# Designing a nanobody against a YbbR-like domain protein

The target is a YbbR-like domain-containing protein from a Deltaproteobacteria bacterium.

Target sequence: MEVVVTFEEEQITRQFEQVEVRAKDFKGAYTVSPQSVAIRLSGPKSMVEKLRLTLENVYLNLKGMSAGEHSVALLFNLPPEVKVLEQKPQRFRVRITKPSE

Starting nanobody, numbered sequentially along the chain: QVQLQESGGGLVQAGGSLRVSCAASGRTSSINDMAWFRQAPGKEREFLAAMTWGGSTYYGDSVRGRFTISRDYAKNSVDLQLDGLRPEDTAVYYCAARTYYSNEYPASYFSYWGQGTQVTVSS

Modelled complex:
Amino acid sequence: MEVVVTFEEEQITRQFEQVEVRAKDFKGAYTVSPQSVAIRLSGPKSMVEKLRLTLENVYLNLKGMSAGEHSVALLFNLPPEVKVLEQKPQRFRVRITKPSE
Amino acid sequence: QVQLQESGGGLVQAGGSLRVSCAASGRTSSINDMAWFRQAPGKEREFLAAMTWGGSTYYGDSVRGRFTISRDYAKNSVDLQLDGLRPEDTAVYYCAARTYYSNEYPASYFSYWGQGTQVTVSS
């Protein structure tokens, strides 16, 4: 008979105000409104305490979109242990003036 | 309208350091990206570094690791720290700005330009 002992890491919550909203890998030109998003995350202290949200973690995908206005949702690339508790706003008005090829 | 003014250029010995600064005035709330370019005689303007309004930074390949873009909130400026300077870094250094986003940094994507500041690196 074996006994498995597991240790759970402390979970913390962090609020990120005014996170910059930008497209990832989009070579065209665009504007976005609003230009920032407020995000609340939770997860293990080791993952969240010193986390910086960058274009790798939080972004828009504009690939294949034509010139004009679009309503676009954010995409996240975070470890599965990190949860997005809140996001304000949910969608962004993007105007594409020069599409990508 | 946005006006840009560079400062901090000069003469420096190879291996030395220099800090160039860019002050923006006018309708600065419309600026989304600020960037540094340089132009050596007979060459096209070369992208060096950019900073977004949110503080993200991007660098050209030729200067990665040697140059650092930063914001000086006390001076309300976007600065470029030039380290490990070599004679081939001799150029006019230009500050530029644009009011839209892109992940590409050709000079043609920037609408506002300063007059430039000369950096000369002696051997």

All structures and binding outcomes here are computed predictions, and none has been measured in an experiment.

The first variant makes the mutation Y58->G in the nanobody's CDR2, and it ranks far worse than the starting design. Y58 only grazes the target's R22 and L55, yet with glycine there the nanobody can no longer be placed reliably on the target. Such light contact hardly explains the loss. Swapping a large ring for a flexible glycine may also loosen the nanobody's own structure.

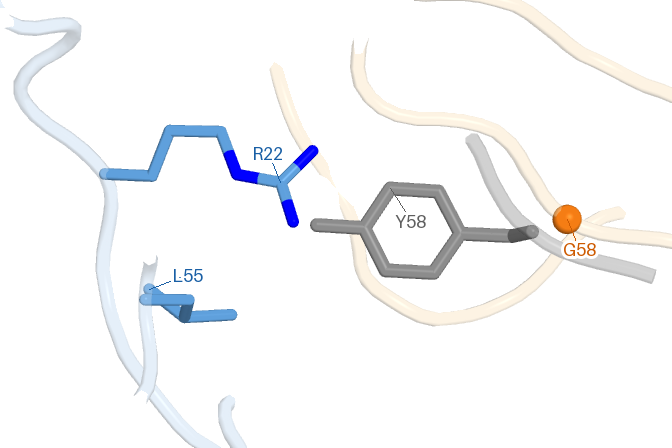
Y58->G beside target residues R22 and L55, with the old side chain in gray, the new one in orange and the target's residues in blue. The close-ups each come from a single predicted structure, whose polar contacts are dashed; the discussion ignores those that don't recur across predictions.

Y101->E, in CDR3, also ranks far lower. The tyrosine lies against the target's R22, Y30 and V32 and hydrogen bonds to its Q35, while the backbone pairs with that of target Y30. With glutamate, no dependable complex is predicted. An acid near an arginine might look attractive, but a charge is probably a poor substitute for a broad nonpolar surface here.

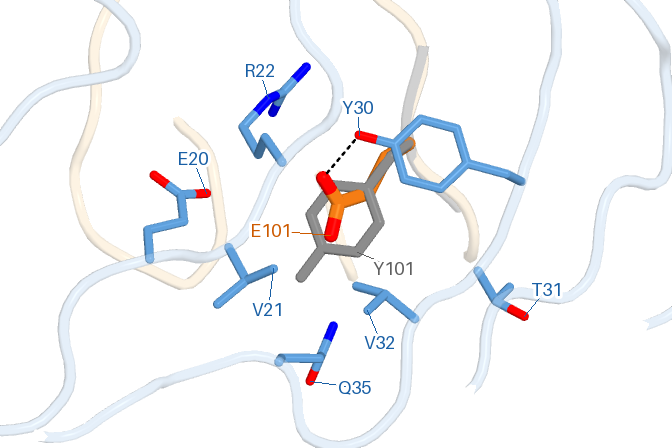
Y101->E among target residues including R22, Y30, V32 and Q35.

With R98->Q, near the start of CDR3, the design ranks much worse. The nanobody's R98 sits close to the target's R22, so removing one of the two positive charges might be expected to help. Instead, the predicted binding arrangement becomes uncertain, which this contact does not account for.

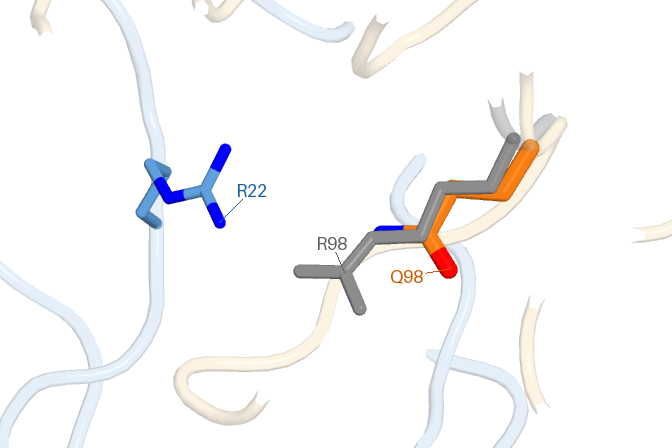
R98->Q next to target residue R22.

Further along CDR3, N103->K ranks far below the starting design. The asparagine hydrogen bonds to the target backbone at A23 and F26. It also rests against target F26 and shares a main-chain hydrogen bond with it. The lysine variant has no trustworthy placement, perhaps because a long, positive side chain is unwelcome in a target loop that already holds K24 and K27.

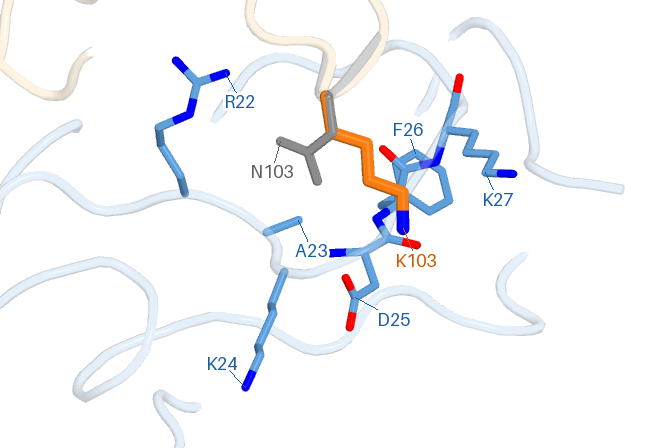
N103->K, laid onto the earlier design's pose, with target residues R22 through K27.

Next door, S102->D ranks far worse. The serine hydrogen bonds to the backbone of target G28, and its own backbone bonds to target R22. With aspartate, the prediction settles on no clear complex. Serine's small hydroxyl can donate or accept a hydrogen bond, whereas aspartate normally only accepts, and its charge may be costly to bury against the target's main chain.

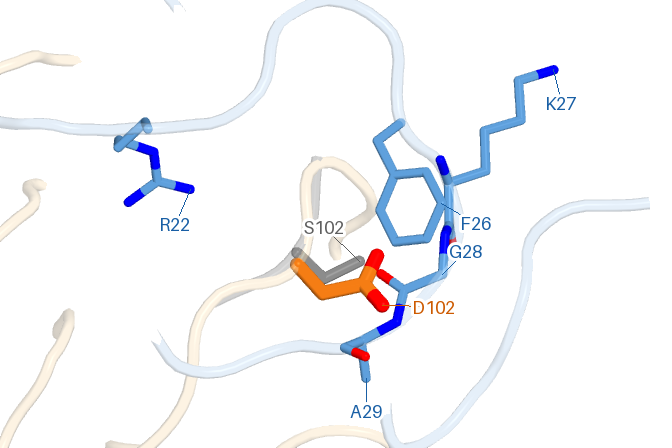
S102->D, laid onto the earlier design's pose, with target residues R22 and F26 through A29.

Y100->H, also in CDR3, ranks about the same as the start. Histidine leans on the target's A29 just as tyrosine does, which suggests that either ring can cover this small methyl group. The mutation is not kept, and the starting sequence remains the working design, the best so far and the base for the next variant.

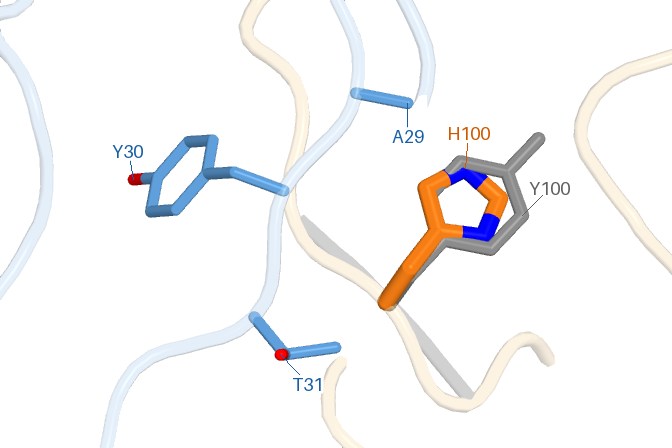
Y100->H with target residues A29, Y30 and T31.

Back at position 102, S102->H ranks much lower. Where serine makes its hydrogen bonds to target R22 and G28, histidine leaves the complex too uncertain to read contacts from. Histidine and aspartate differ in charge but are both larger than serine, so limited room is a plausible explanation for both results.

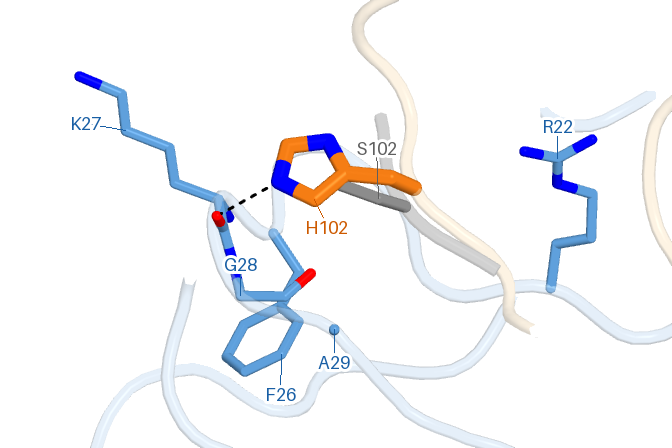
S102->H with target residues R22 and F26 through A29.

The CDR3 mutation Y100->L ranks better, and this variant becomes the working design. Leucine keeps the contact with target A29, and the neighboring nanobody residue Y101 now presses against target Q35 as well as hydrogen bonding to it. A branched aliphatic side chain may fit the alanine more comfortably than either ring, letting the loop settle a little differently.

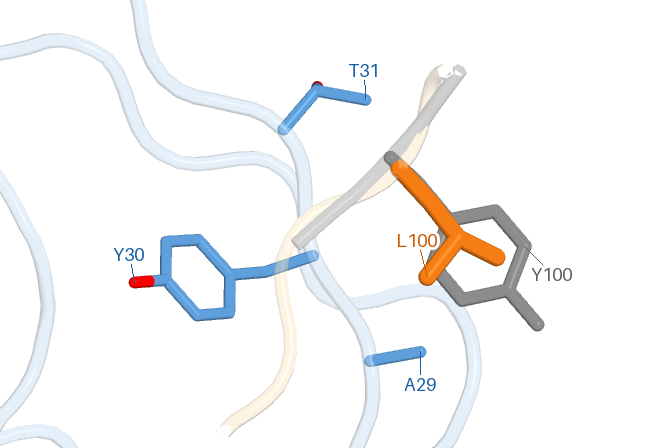
Y100->L with target residues A29, Y30 and T31.

On that background, Y101->L ranks higher again and is carried forward. Leucine gives up tyrosine's contacts with target R22 and Q35, but retains the backbone pairing with target Y30 and nestles along the strand formed by Y30, T31 and V32. Elsewhere, the nanobody's Y109 comes into contact with target A29. Set beside the glutamate result, this suggests that nonpolar coverage matters more at position 101 than tyrosine's hydroxyl does.

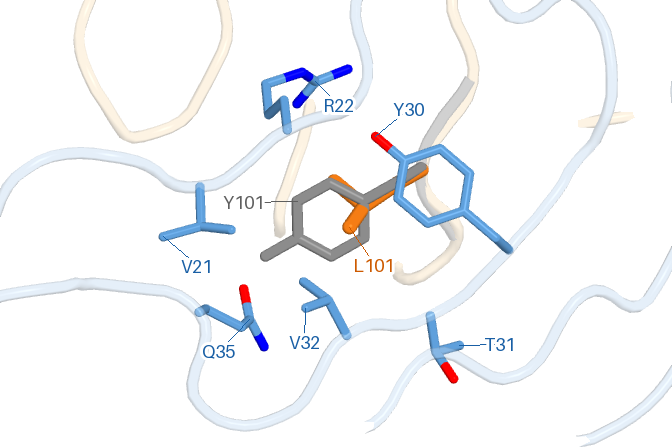
Y101->L among target residues including R22, Y30, T31, V32 and Q35.

R98->A, in CDR3, ranks worse than the working design. Alanine removes the positive charge near target R22 and makes no consistent contact with the target. Once more, relieving an apparent repulsion does not pay, so the arginine may have another job, such as supporting the shape of CDR3.

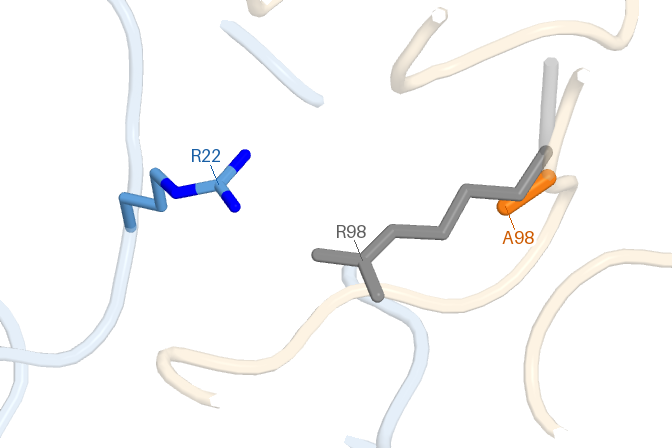
R98->A next to target residue R22.

At the same position, R98->N ranks far worse. Asparagine also takes away the charge beside target R22 without finding a lasting partner across the interface. Neither an amide nor a methyl group stands in for arginine, for reasons the target contacts leave open, and R98 stays.

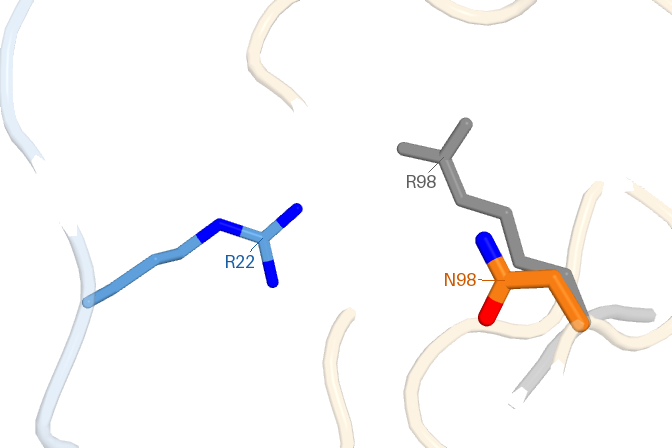
R98->N next to target residue R22.

In CDR2, S56->Q leaves the ranking essentially unchanged. Serine just brushes target E20, while glutamine reaches far enough to hydrogen bond to it, touch target T54 and bond to the backbone of target L55. The extra contacts bring no clear gain, possibly because fixing a flexible polar side chain in place and stripping its water costs about as much as they return. The working design keeps S56.

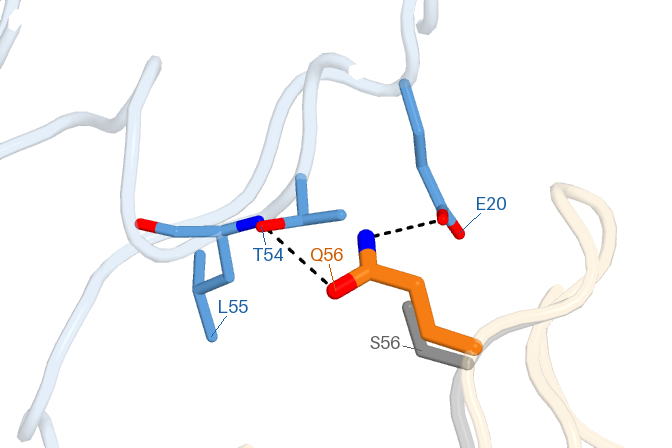
S56->Q with target residues E20, T54 and L55.

Another CDR2 mutation, T52->Q, ranks far lower. Threonine hydrogen bonds to the target's E20 and sits against its R22. Glutamine preserves the R22 contact but loses the hydrogen bond. Its amide could donate one in principle, so the likely problem is geometry, with the shorter threonine holding its hydroxyl at a suitable distance from the carboxylate.

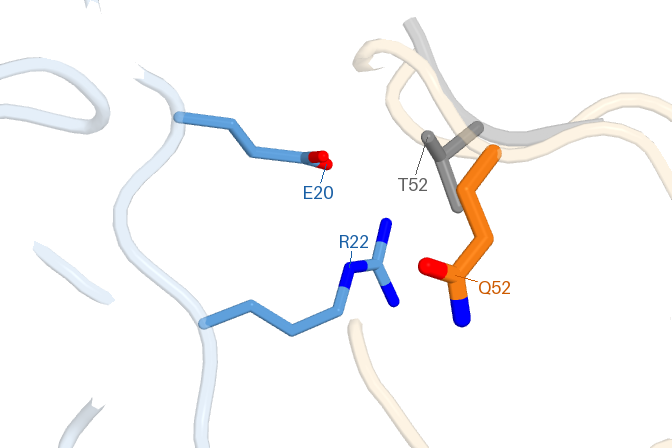
T52->Q with target residues E20 and R22.

The variant with T52->R likewise ranks much worse. Arginine could in theory replace threonine's hydrogen bond to target E20 with a salt bridge, but no reliable docked structure emerges. Like glutamine, it is probably too long for the space, and it would also bring a positive charge close to target R22.

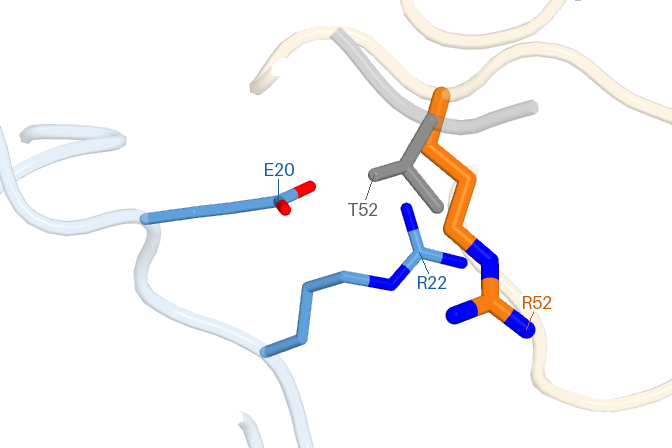
T52->R with target residues E20 and R22.

Back in CDR3, L101->W ranks better and joins L100 in the working design. Tryptophan keeps both the packing and the backbone hydrogen bond with target Y30, and trades leucine's contacts with target T31 and V32 for one with R22. Its broad ring is a natural partner for arginine's flat, charged end, which may contribute to the gain.

The surroundings shift too. Target R22 loses its salt bridge with the nanobody's D33 and its contact with T52, and is no longer close to the nanobody's R98. It now lies against the nanobody's Y58 and hydrogen bonds to it, while the nanobody's W53 picks up target Q18. The benefit could come from this rearrangement as much as from the ring's own contacts.

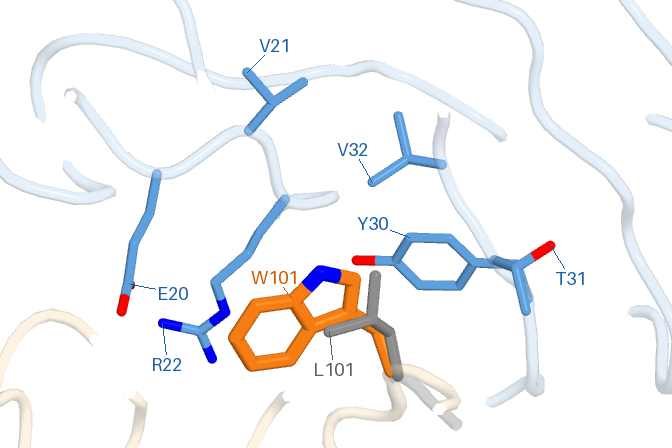
L101->W among target residues including R22, Y30, T31 and V32.

W53->T, in CDR2, ranks far below the new working design. This tryptophan spans two stretches of target loop, covering Q18, V19 and E20 on one and Q35 and S36 on the other. With threonine, the nanobody's position on the target is unresolved. A small side chain presumably cannot bridge so wide a patch.

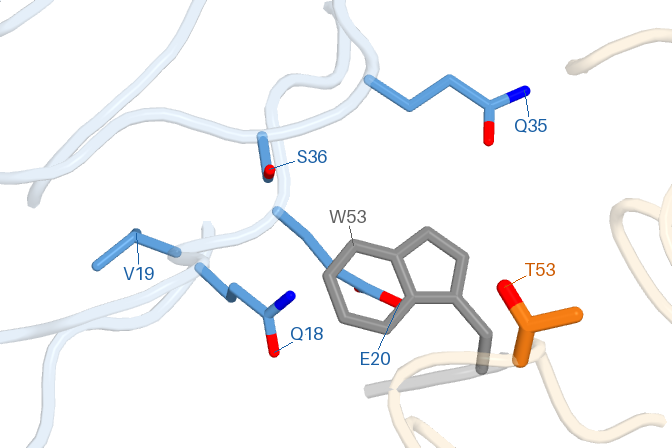
W53->T with target residues Q18, V19, E20, Q35 and S36.

With N103->L in CDR3, the variant ranks about level with the working design and is not adopted. Leucine cannot make asparagine's side-chain hydrogen bonds to the target backbone at A23 and F26, but it stays against F26 and adds a contact with target D25. Packing seems able to compensate, so the earlier trouble with lysine more likely reflects its charge or length than a need for those bonds.

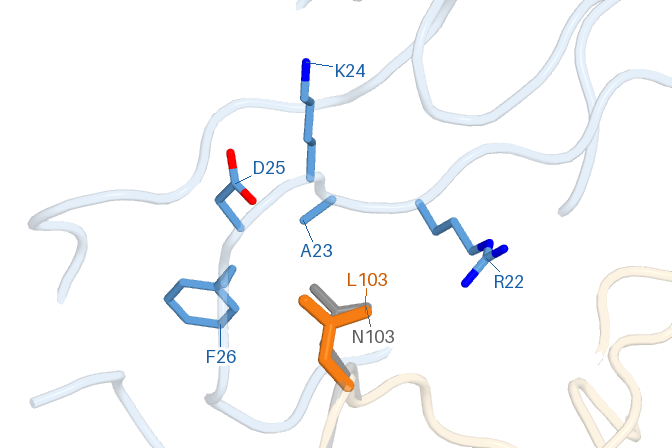
N103->L with target residues R22 through F26.

In CDR1, N32->T makes no appreciable difference to the ranking. Asparagine hydrogen bonds to target Q35, whereas the shorter threonine only skims it. That bond appears to contribute little, perhaps because water can satisfy the same groups. N32 is retained.

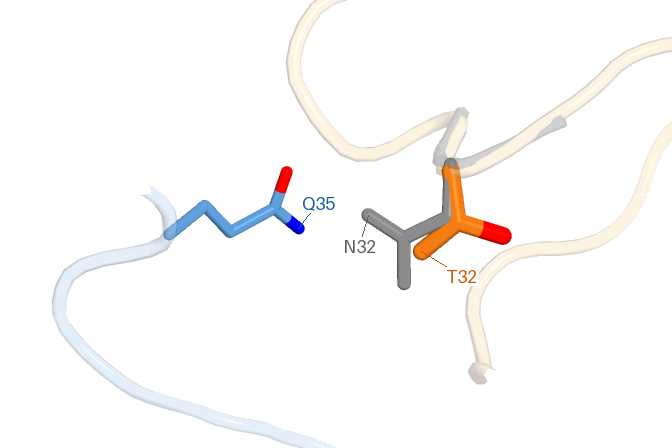
N32->T next to target residue Q35.

The best design overall carries Y100->L and Y101->W, the latter reached by way of leucine. It ranks far better than the start, and its interface is predicted with confidence.

Final sequence: QVQLQESGGGLVQAGGSLRVSCAASGRTSSINDMAWFRQAPGKEREFLAAMTWGGSTYYGDSVRGRFTISRDYAKNSVDLQLDGLRPEDTAVYYCAARTLWSNEYPASYFSYWGQGTQVTVSS

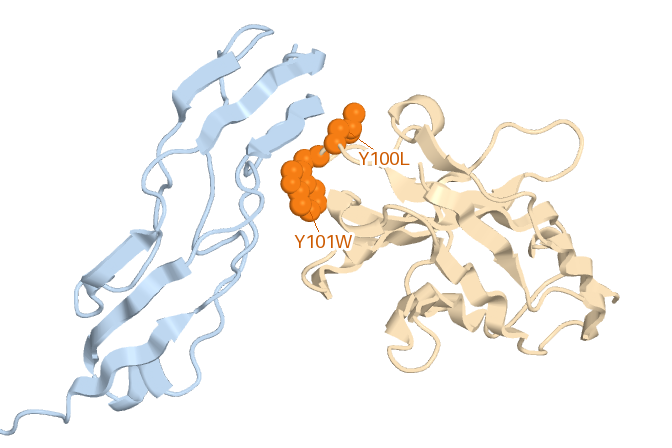
The whole final complex, with the target in pale blue, the nanobody in pale orange and the side chains that differ from the start as orange spheres.

Against this target, the predictions favor a CDR3 that lays nonpolar side chains over the target's A29 and Y30 and pairs with the Y30 backbone. Leucine is preferred to tyrosine or histidine at nanobody position 100. Position 101 favors a hydrophobic residue, with tryptophan, which also reaches target R22, the best of those tried. Beside the target loop from A23 to G28, position 102 favors a small serine, and position 103 accepts neutral asparagine or leucine.

In CDR2, the predictions favor a short hydrogen bond donor, T52, facing target E20, the wide ring of W53 across the neighboring loops, and Y58 beside target R22. They also favor keeping the nanobody's R98, although its contacts do not show why. The changes to avoid are glutamate at 101, lysine at 103, larger residues at 52 or 102, and small ones in place of the rings at 53 and 58. Adding hydrogen bonds at 56 or giving one up at 32 makes little difference to predicted binding.